Side-chain changes in a nanobody directed at a cupin domain protein

The target was a cupin domain protein from Jeotgalicoccus, or possibly one domain of it, with this sequence: MIINPEETIELKNRFDGKGSIFSTSYIKEDDFEGIRKVLEIELEPHASIGYHQHIDEGEIYHIIEGKGEFQDSDGTFKPVSKGDCCVITKGQSHGLVNTEDKPLKIVAIIF

The starting nanobody, numbered sequentially along its chain, was: EVQLVESGGGLVQAGGSLRLSCAASGSNFIFLVMRWYRQAPGKQRELVASITVSGRIDYVDSVKGRFTISRDNAENTLYLQMNSLKPEDTAVYYCWDLYLGQGVNDYWGQGTQVTVSS

The two are predicted to dock like this:
């Protein structure tokens, strides 16, 4: 099965973050058991996904292009780049900042 | 609110050294990225050096080995140690910060002049 992407949407100041991110959905809630969402997200230069909690789910950010700072479940910032896989689980919080002058691209998986 | 004040510029002979400072003030802010930029007359502003909250450092190739960026988290101060200065380093040097307070924001300093005589 090949999944067609939905229309890319712009989200401004996501979770009290900075600037714009562009989200493209591939898998939505209730499409599959065990996977809630699969998204491709592009953060503009200096944009961010603000620090926020996932109550009844986990989330993966897989960095596919660019560099940034991942705010981990302990509140600390850790450097991330292409190939890094960032994971939080039920009840944990995370955030992501594009620290560069070029786009930061990720695949986000909510489970 | 964040305020940035650059200092330490001046006139120096080629081969000399200068240390720039950028005092960043504000309460309840996390400085996510701090940078030095420079702008020579008639040219576009260019990135010189960058340091992130996790300590990742980047330099433009023309200053590698001569310039050192650092930050003092307790004082919220950004530094640029400039050694082996060349006439082509002559520019206004600007501090820039990306910070987390109520949301993520950015701000530019006013600049400090560096002039390197031959």
């Amino acid at each position: 099965m090949i999944i067609n992407p939905e229309e890319t949407i712009e989200l401004k100041n996501r979770f009290d973050g900075k600037g714009s991110i562009f989200s493209t959905s591939y898998i939505k809630e209730d499409d599959f058991e065990g996977i809630r969402k699969v998204l491709e997200i592009e953060l503009e230069p200096h944009a961010s996904i603000g620090y926020h909690q996932h109550i009844d789910e986990g989330e993966i950010y897989h960095i596919i292009e660019g560099k940034g700072e991942f705010q981990d479940s302990d509140g600390t910032f850790k450097p991330v780049s292409k190939g890094d896989c960032c994971v939080i689980t039920k009840g944990q919080s995370h955030g992501l900042v594009n620290t560069e002058d070029k786009p930061l691209k990720i695949v986000a998986i909510i489970f | 609110e964040v305020q940035l004040v650059e200092s330490g510029g001046g006139l120096v002979q080629a081969g000399g050294s200068l240390r720039l400072s950028c005092a960043a003030s504000g309460s309840n802010f996390i400085f996510l990225v701090m940078r030095w930029y420079r702008q020579a007359p008639g040219k576009q502003r260019e990135l010189v050096a960058s340091i992130t909250v996790s300590g990742r450092i980047d330099y433009v190739d023309s200053v590698k080995g001569r310039f050192t960026i650092s930050r003092d988290n307790a004082e919220n101060t950004l530094y640029l140690q400039m050694n082996s200065l060349k006439p082509e380093d002559t520019a206004v040097y600007y501090c820039w910060d990306l910070y987390l307070g109520q949301g993520v924001n950015d701000y530019w300093g006013q600049g400090t002049q560096v002039t390197v005589s031959s």

All structures and binding effects described here were predicted by computation rather than measured in a laboratory.

The first step placed leucine at Val33 in the nanobody's CDR1, which lay against target Thr99, and lysine at Gln102 in CDR3, which had no steady contact. With these mutations, the binder likely ranked above the starting design, and it became the working design. Leu33 still met Thr99, while Lys102 formed a salt bridge with target Asp16. Either fuller packing or the charge pair may have helped.

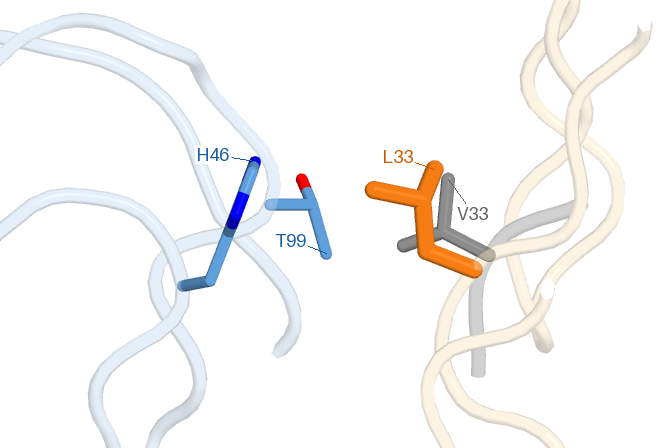
Leucine (orange) in place of Val33 (gray), near target His46 and Thr99 (blue). Only one of the repeated predictions is pictured each time, with dashes for its possible hydrogen bonds; the discussion ignores those that don't recur across predictions.

Threonine was then tried in place of Ser54 in CDR2, which hydrogen-bonded to target Glu69 and rested on Lys78. The predicted effect on binding, judged against the working design, was a large reduction. No reliable binding mode emerged. Since threonine retains the hydroxyl, its extra methyl group may have lacked room.

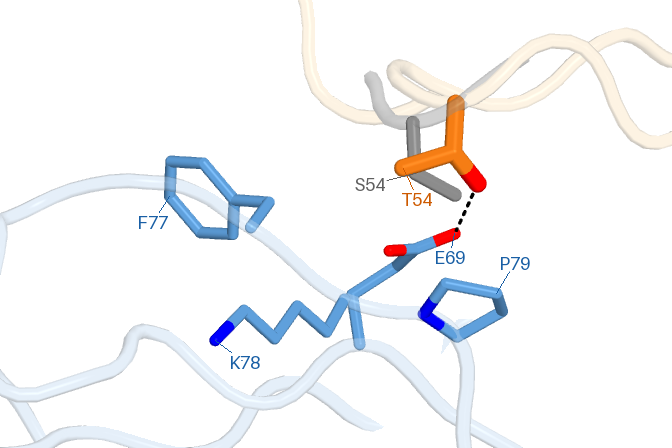
Threonine in place of Ser54, near target Glu69, Phe77, Lys78 and Pro79.

The next step combined lysine in place of the same serine with tyrosine in place of CDR3 Val104, which only grazed target Lys18. The variant's predicted affinity was much lower than the working design's. Its placement was uncertain, and this step alone could not separate the mutations.

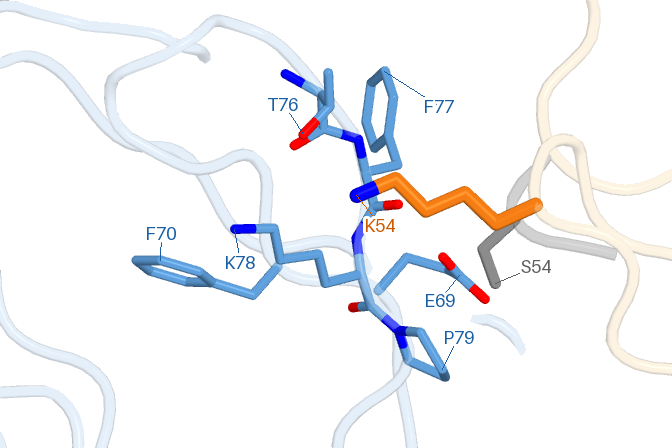
Lysine in place of Ser54, overlaid on the earlier pose near target Glu69, Lys78 and Pro79.

Phenylalanine was introduced in place of Leu98, a CDR3 residue in contact with target His46. In the model, this greatly weakened binding. The complex was poorly defined, perhaps because a rigid ring could not fit where leucine did.

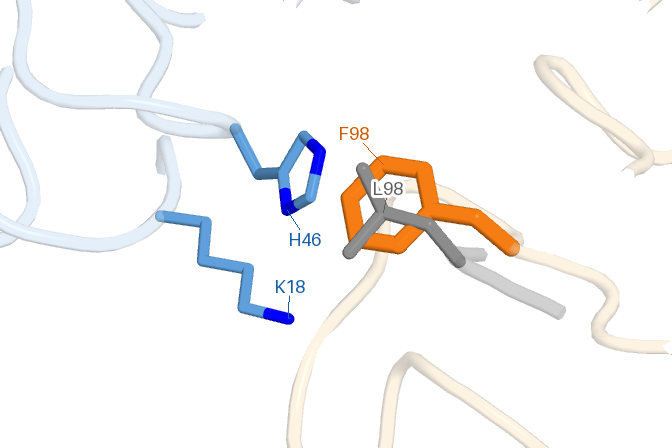
Phenylalanine in place of Leu98, near target Lys18 and His46.

Tyrosine was next put in place of CDR1 Arg35, the salt-bridge partner of target Asp101. With it, the binder likely ranked far below the working design. No dependable pose was found, and the loss of positive charge beside the aspartate was a plausible cause.

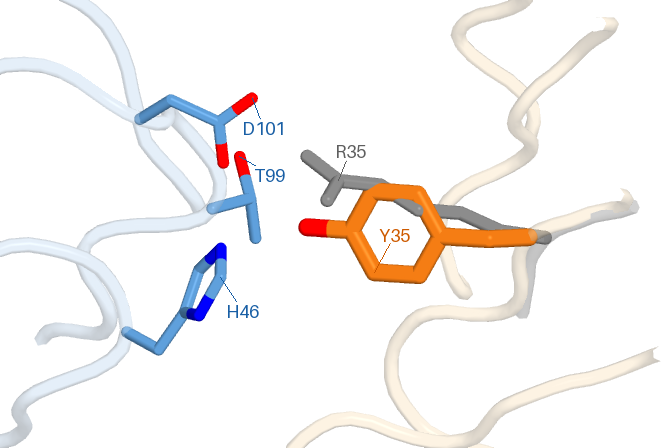
Tyrosine in place of Arg35, overlaid on the earlier pose near target His46, Thr99 and Asp101.

Another step put phenylalanine in place of the nanobody's Leu33, which lay against target Thr99. The computed effect on binding was a steep reduction. The nanobody found no settled position, suggesting that a site able to hold valine or leucine was too small for a ring.

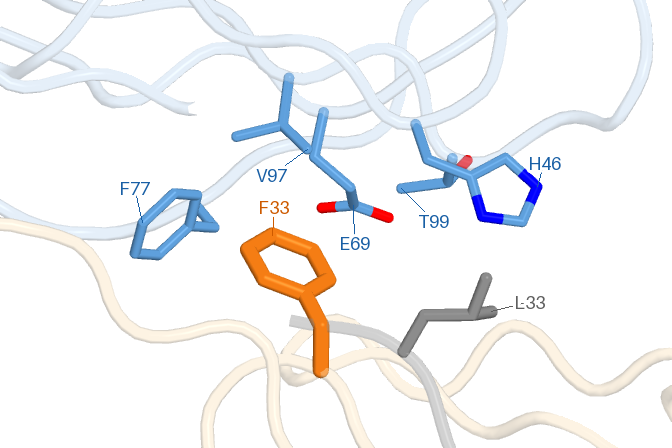
Phenylalanine in place of Leu33, near target His46, Val97 and Thr99.

Tyrosine was also tried in place of Leu33, opposite the same threonine. Predicted affinity was far lower than the working design's. The pose was again unreliable, so a hydroxyl apparently did not offset the aromatic bulk.

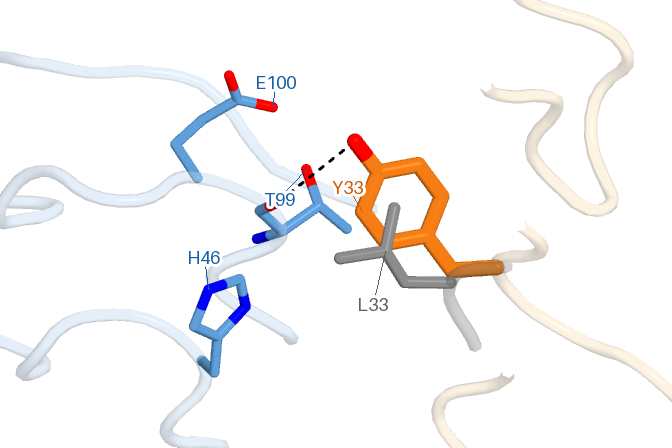
Tyrosine in place of Leu33, near target His46, Thr99 and Glu100.

Valine was then placed at Tyr99 in CDR3, whose backbone hydrogen-bonded to target Lys18. This tended to improve modelled binding, and the variant became the working design. Val99 had no steady contact, but the nanobody's Val104 now lay against Lys18 and its Asp106 formed a salt bridge with that lysine. Arg35 also regained a hydrogen bond to the backbone of target Thr99, lost in the first step. Meanwhile, Leu98 left target His46 and Lys102 no longer leaned on Asp16. The benefit probably came indirectly, through a resettling of CDR3.

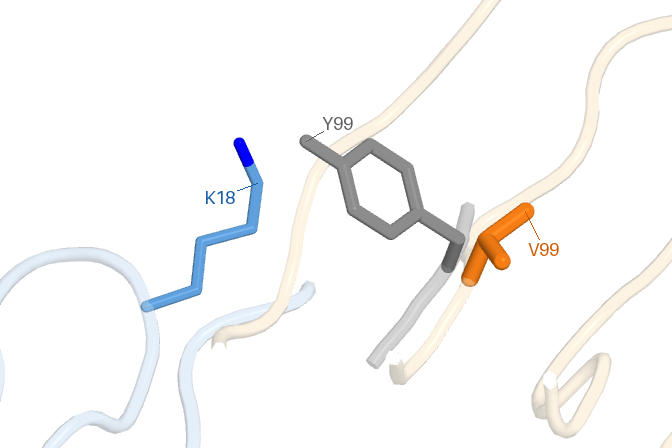
Valine in place of Tyr99, near target Lys18.

Lysine was next tested alone in place of the nanobody's Ser54, which now touched target Pro79 as well as Glu69 and Lys78. The resulting binder likely ranked far below the working design. It had no credible pose. Although lysine might have paired with Glu69, it was probably too long, and it brought positive charge close to Lys78.

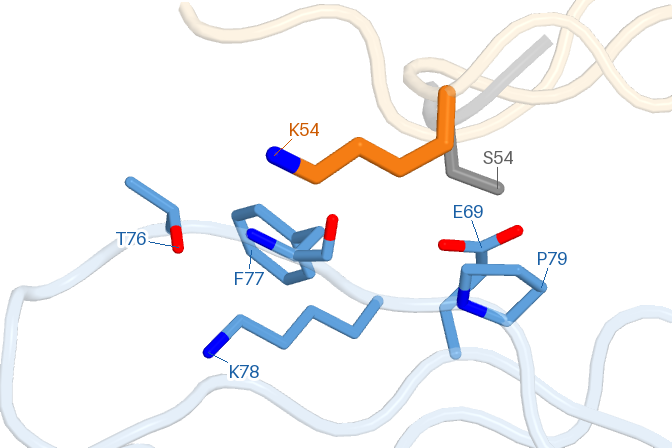
Lysine in place of Ser54, overlaid on the earlier pose near target Glu69, Lys78 and Pro79.

Phenylalanine followed in place of Ser54, facing the same target residues. The predicted effect was a large reduction in binding. The complex could not be modelled reliably. Threonine, lysine and phenylalanine differ in chemistry but are all larger than serine, which pointed to limited space.

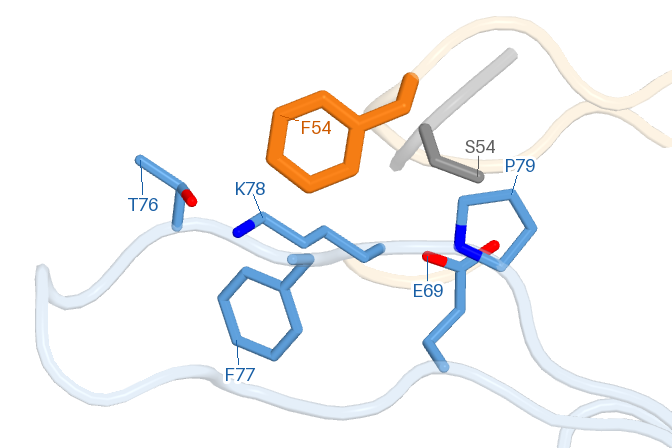
Phenylalanine in place of Ser54, overlaid on the earlier pose near target Glu69, Phe77 and Pro79.

Leucine was then introduced in place of CDR3 Gly103, which brushed target Asp16. Computed affinity fell well below that of the working design. No clear binding mode remained. So faint a contact did not explain this, though the loop may have needed a backbone shape favored by glycine.

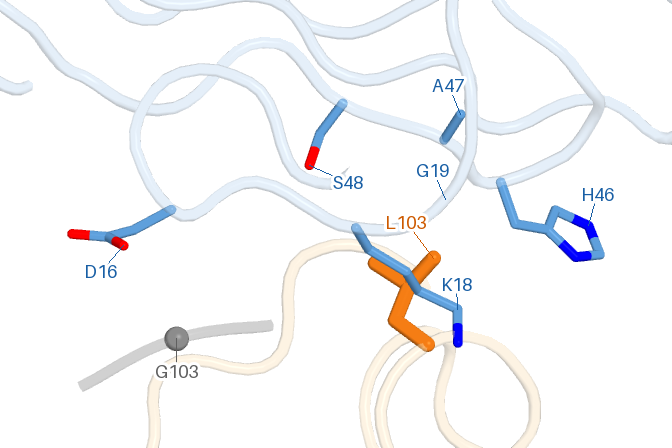
Leucine in place of Gly103, overlaid on the earlier pose near target Asp16, Lys18 and His46.

The next mutation was lysine in place of the nanobody's Arg35, which then hydrogen-bonded to target His46 and the Thr99 backbone and paired with Asp101. It tended to improve predicted binding and was carried into the working design. Lys35 kept these interactions and also nestled against His46. Framework Tyr37 gained a hydrogen bond to Asp101, and in CDR2, Arg56 reached target Pro79 and Asp58 formed a salt bridge with target Lys67, although binder Leu32 lost touch with Val97. The slimmer cation may have allowed a closer fit while preserving the charge that tyrosine had removed.

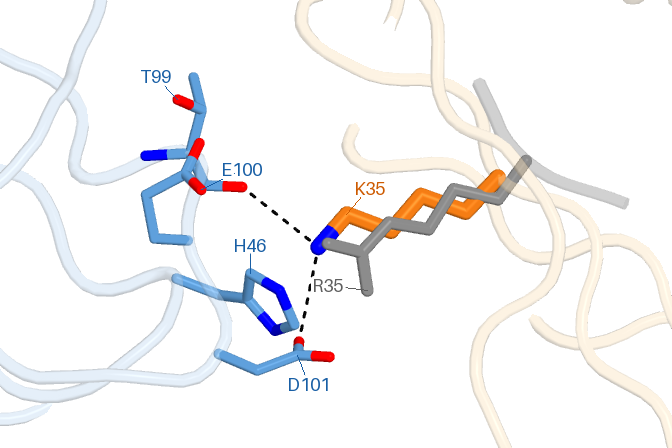
Lysine in place of Arg35, near target His46, Thr99 and Asp101.

Arginine was put in place of CDR2 Thr52, which hydrogen-bonded to target Glu69 and lay against Thr99. With it, the binder likely ranked far below the working design. Arg52 did form a salt bridge with Glu69 and hydrogen bonds to Thr99 and the Gly68 backbone. However, the nanobody's Arg56 lost its hold on target Lys67 and the backbones of Gly68 and Val80, suggesting that the new arginine displaced a well-seated neighbor.

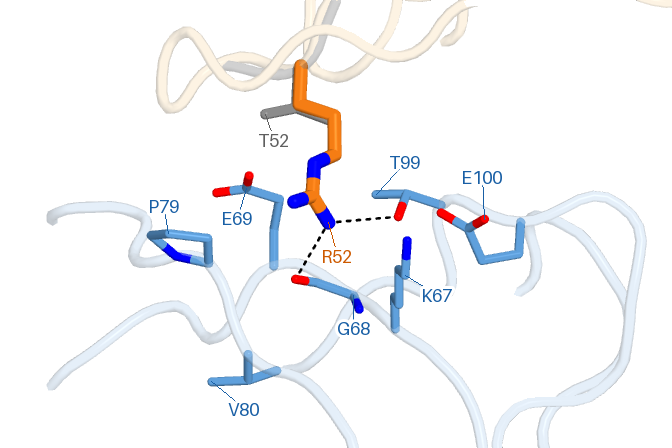
Arginine in place of Thr52, near target Lys67, Gly68, Glu69 and Thr99.

Valine was tried in place of CDR3 Trp96, which rested on target His46. The modelled effect was a sharp reduction in binding. The pose became uncertain, probably because valine could not replace the broad indole surface against the histidine.

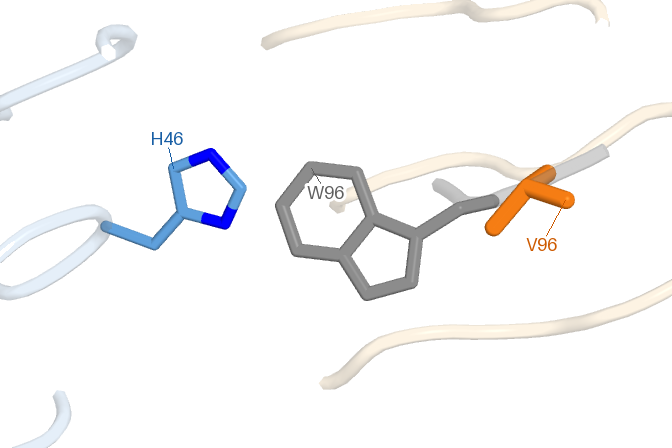
Valine in place of Trp96, near target His46.

One step paired threonine in place of CDR2 Val53, which contacted target Glu69 and Phe77, with phenylalanine in place of Leu98, now beside target Lys18. Predicted affinity was much lower than the working design's. No trustworthy complex emerged. The phenylalanine had already fared badly alone in an earlier design, so the threonine's contribution remained unknown.

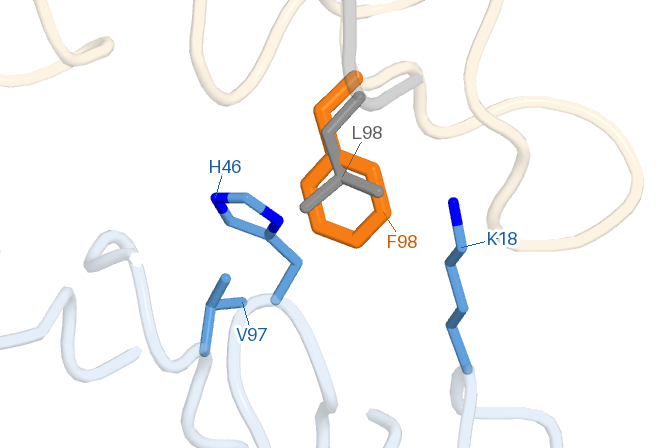
Phenylalanine in place of Leu98, near target Lys18, His46 and Val97.

Aspartate was then placed at the nanobody's Leu98, opposite target Lys18. In the model, it greatly weakened binding. The pose was unresolved despite the opportunity for a charge pair. Together with the phenylalanine results, this suggested a need for a nonpolar side chain of leucine's size and shape.

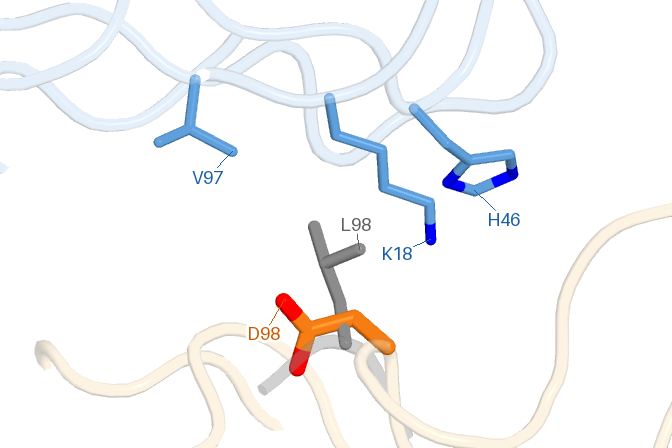
Aspartate in place of Leu98, near target Lys18, His46 and Val97.

Valine was tested in place of CDR1 Leu32, which lay on target Phe77. With it, the binder likely ranked below the working design. Val32 touched Glu69 and Val97 as well as Phe77, and the nanobody's Leu98 and Leu100 gained contacts. Yet Lys35 lost its hydrogen bonds to target His46 and Thr99, and Tyr37 its bond to Asp101. The shorter side chain may have shifted the nanobody, trading polar anchoring for less useful packing.

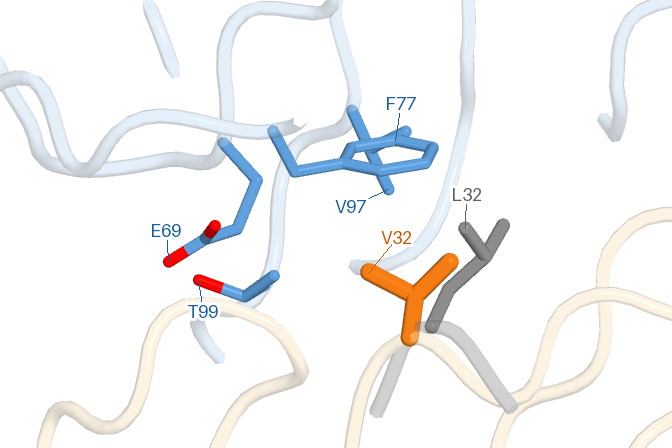
Valine in place of Leu32, near target Glu69, Phe77 and Val97.

The best design overall carried Leu33, Lys35, Val99 and Lys102, and was predicted to bind far better than the starting nanobody, with a well-defined interface. Its sequence was: EVQLVESGGGLVQAGGSLRLSCAASGSNFIFLLMKWYRQAPGKQRELVASITVSGRIDYVDSVKGRFTISRDNAENTLYLQMNSLKPEDTAVYYCWDLVLGKGVNDYWGQGTQVTVSS

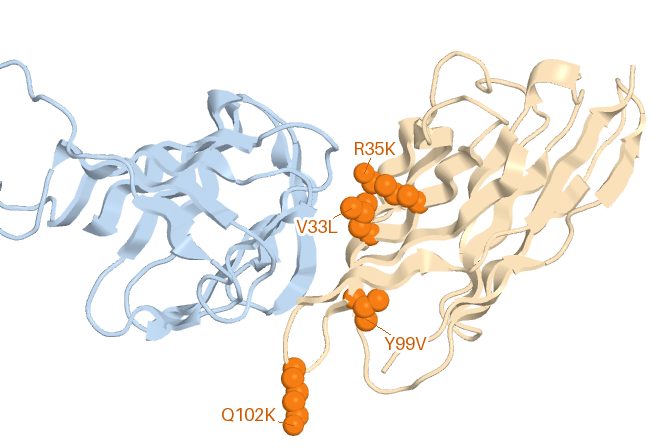
The final complex, with the target in pale blue, the nanobody in pale orange and the side chains that differ from the start as orange spheres.

For this target, the predictions favored a positive side chain at binder position 35, lysine over arginine, meeting target His46, Thr99 and Asp101 with support from Tyr37. In CDR2, they favored small hydroxyl residues, Thr52 and Ser54, at target Glu69, with room left for Arg56 to reach Gly68, Val80 and Glu100. Nonpolar contact came from binder Leu32 and Val53 on target Phe77, Leu33 on Thr99 and Trp96 on His46, while Leu98, Val104 and Asp106 gathered around target Lys18. Valine was preferred to tyrosine at binder position 99, and Lys102 ended without a steady contact. The models argued against aromatic rings at 33, 35 and 98, larger residues at 52, 54 and 103, smaller ones at 32 and 96, and aspartate at 98.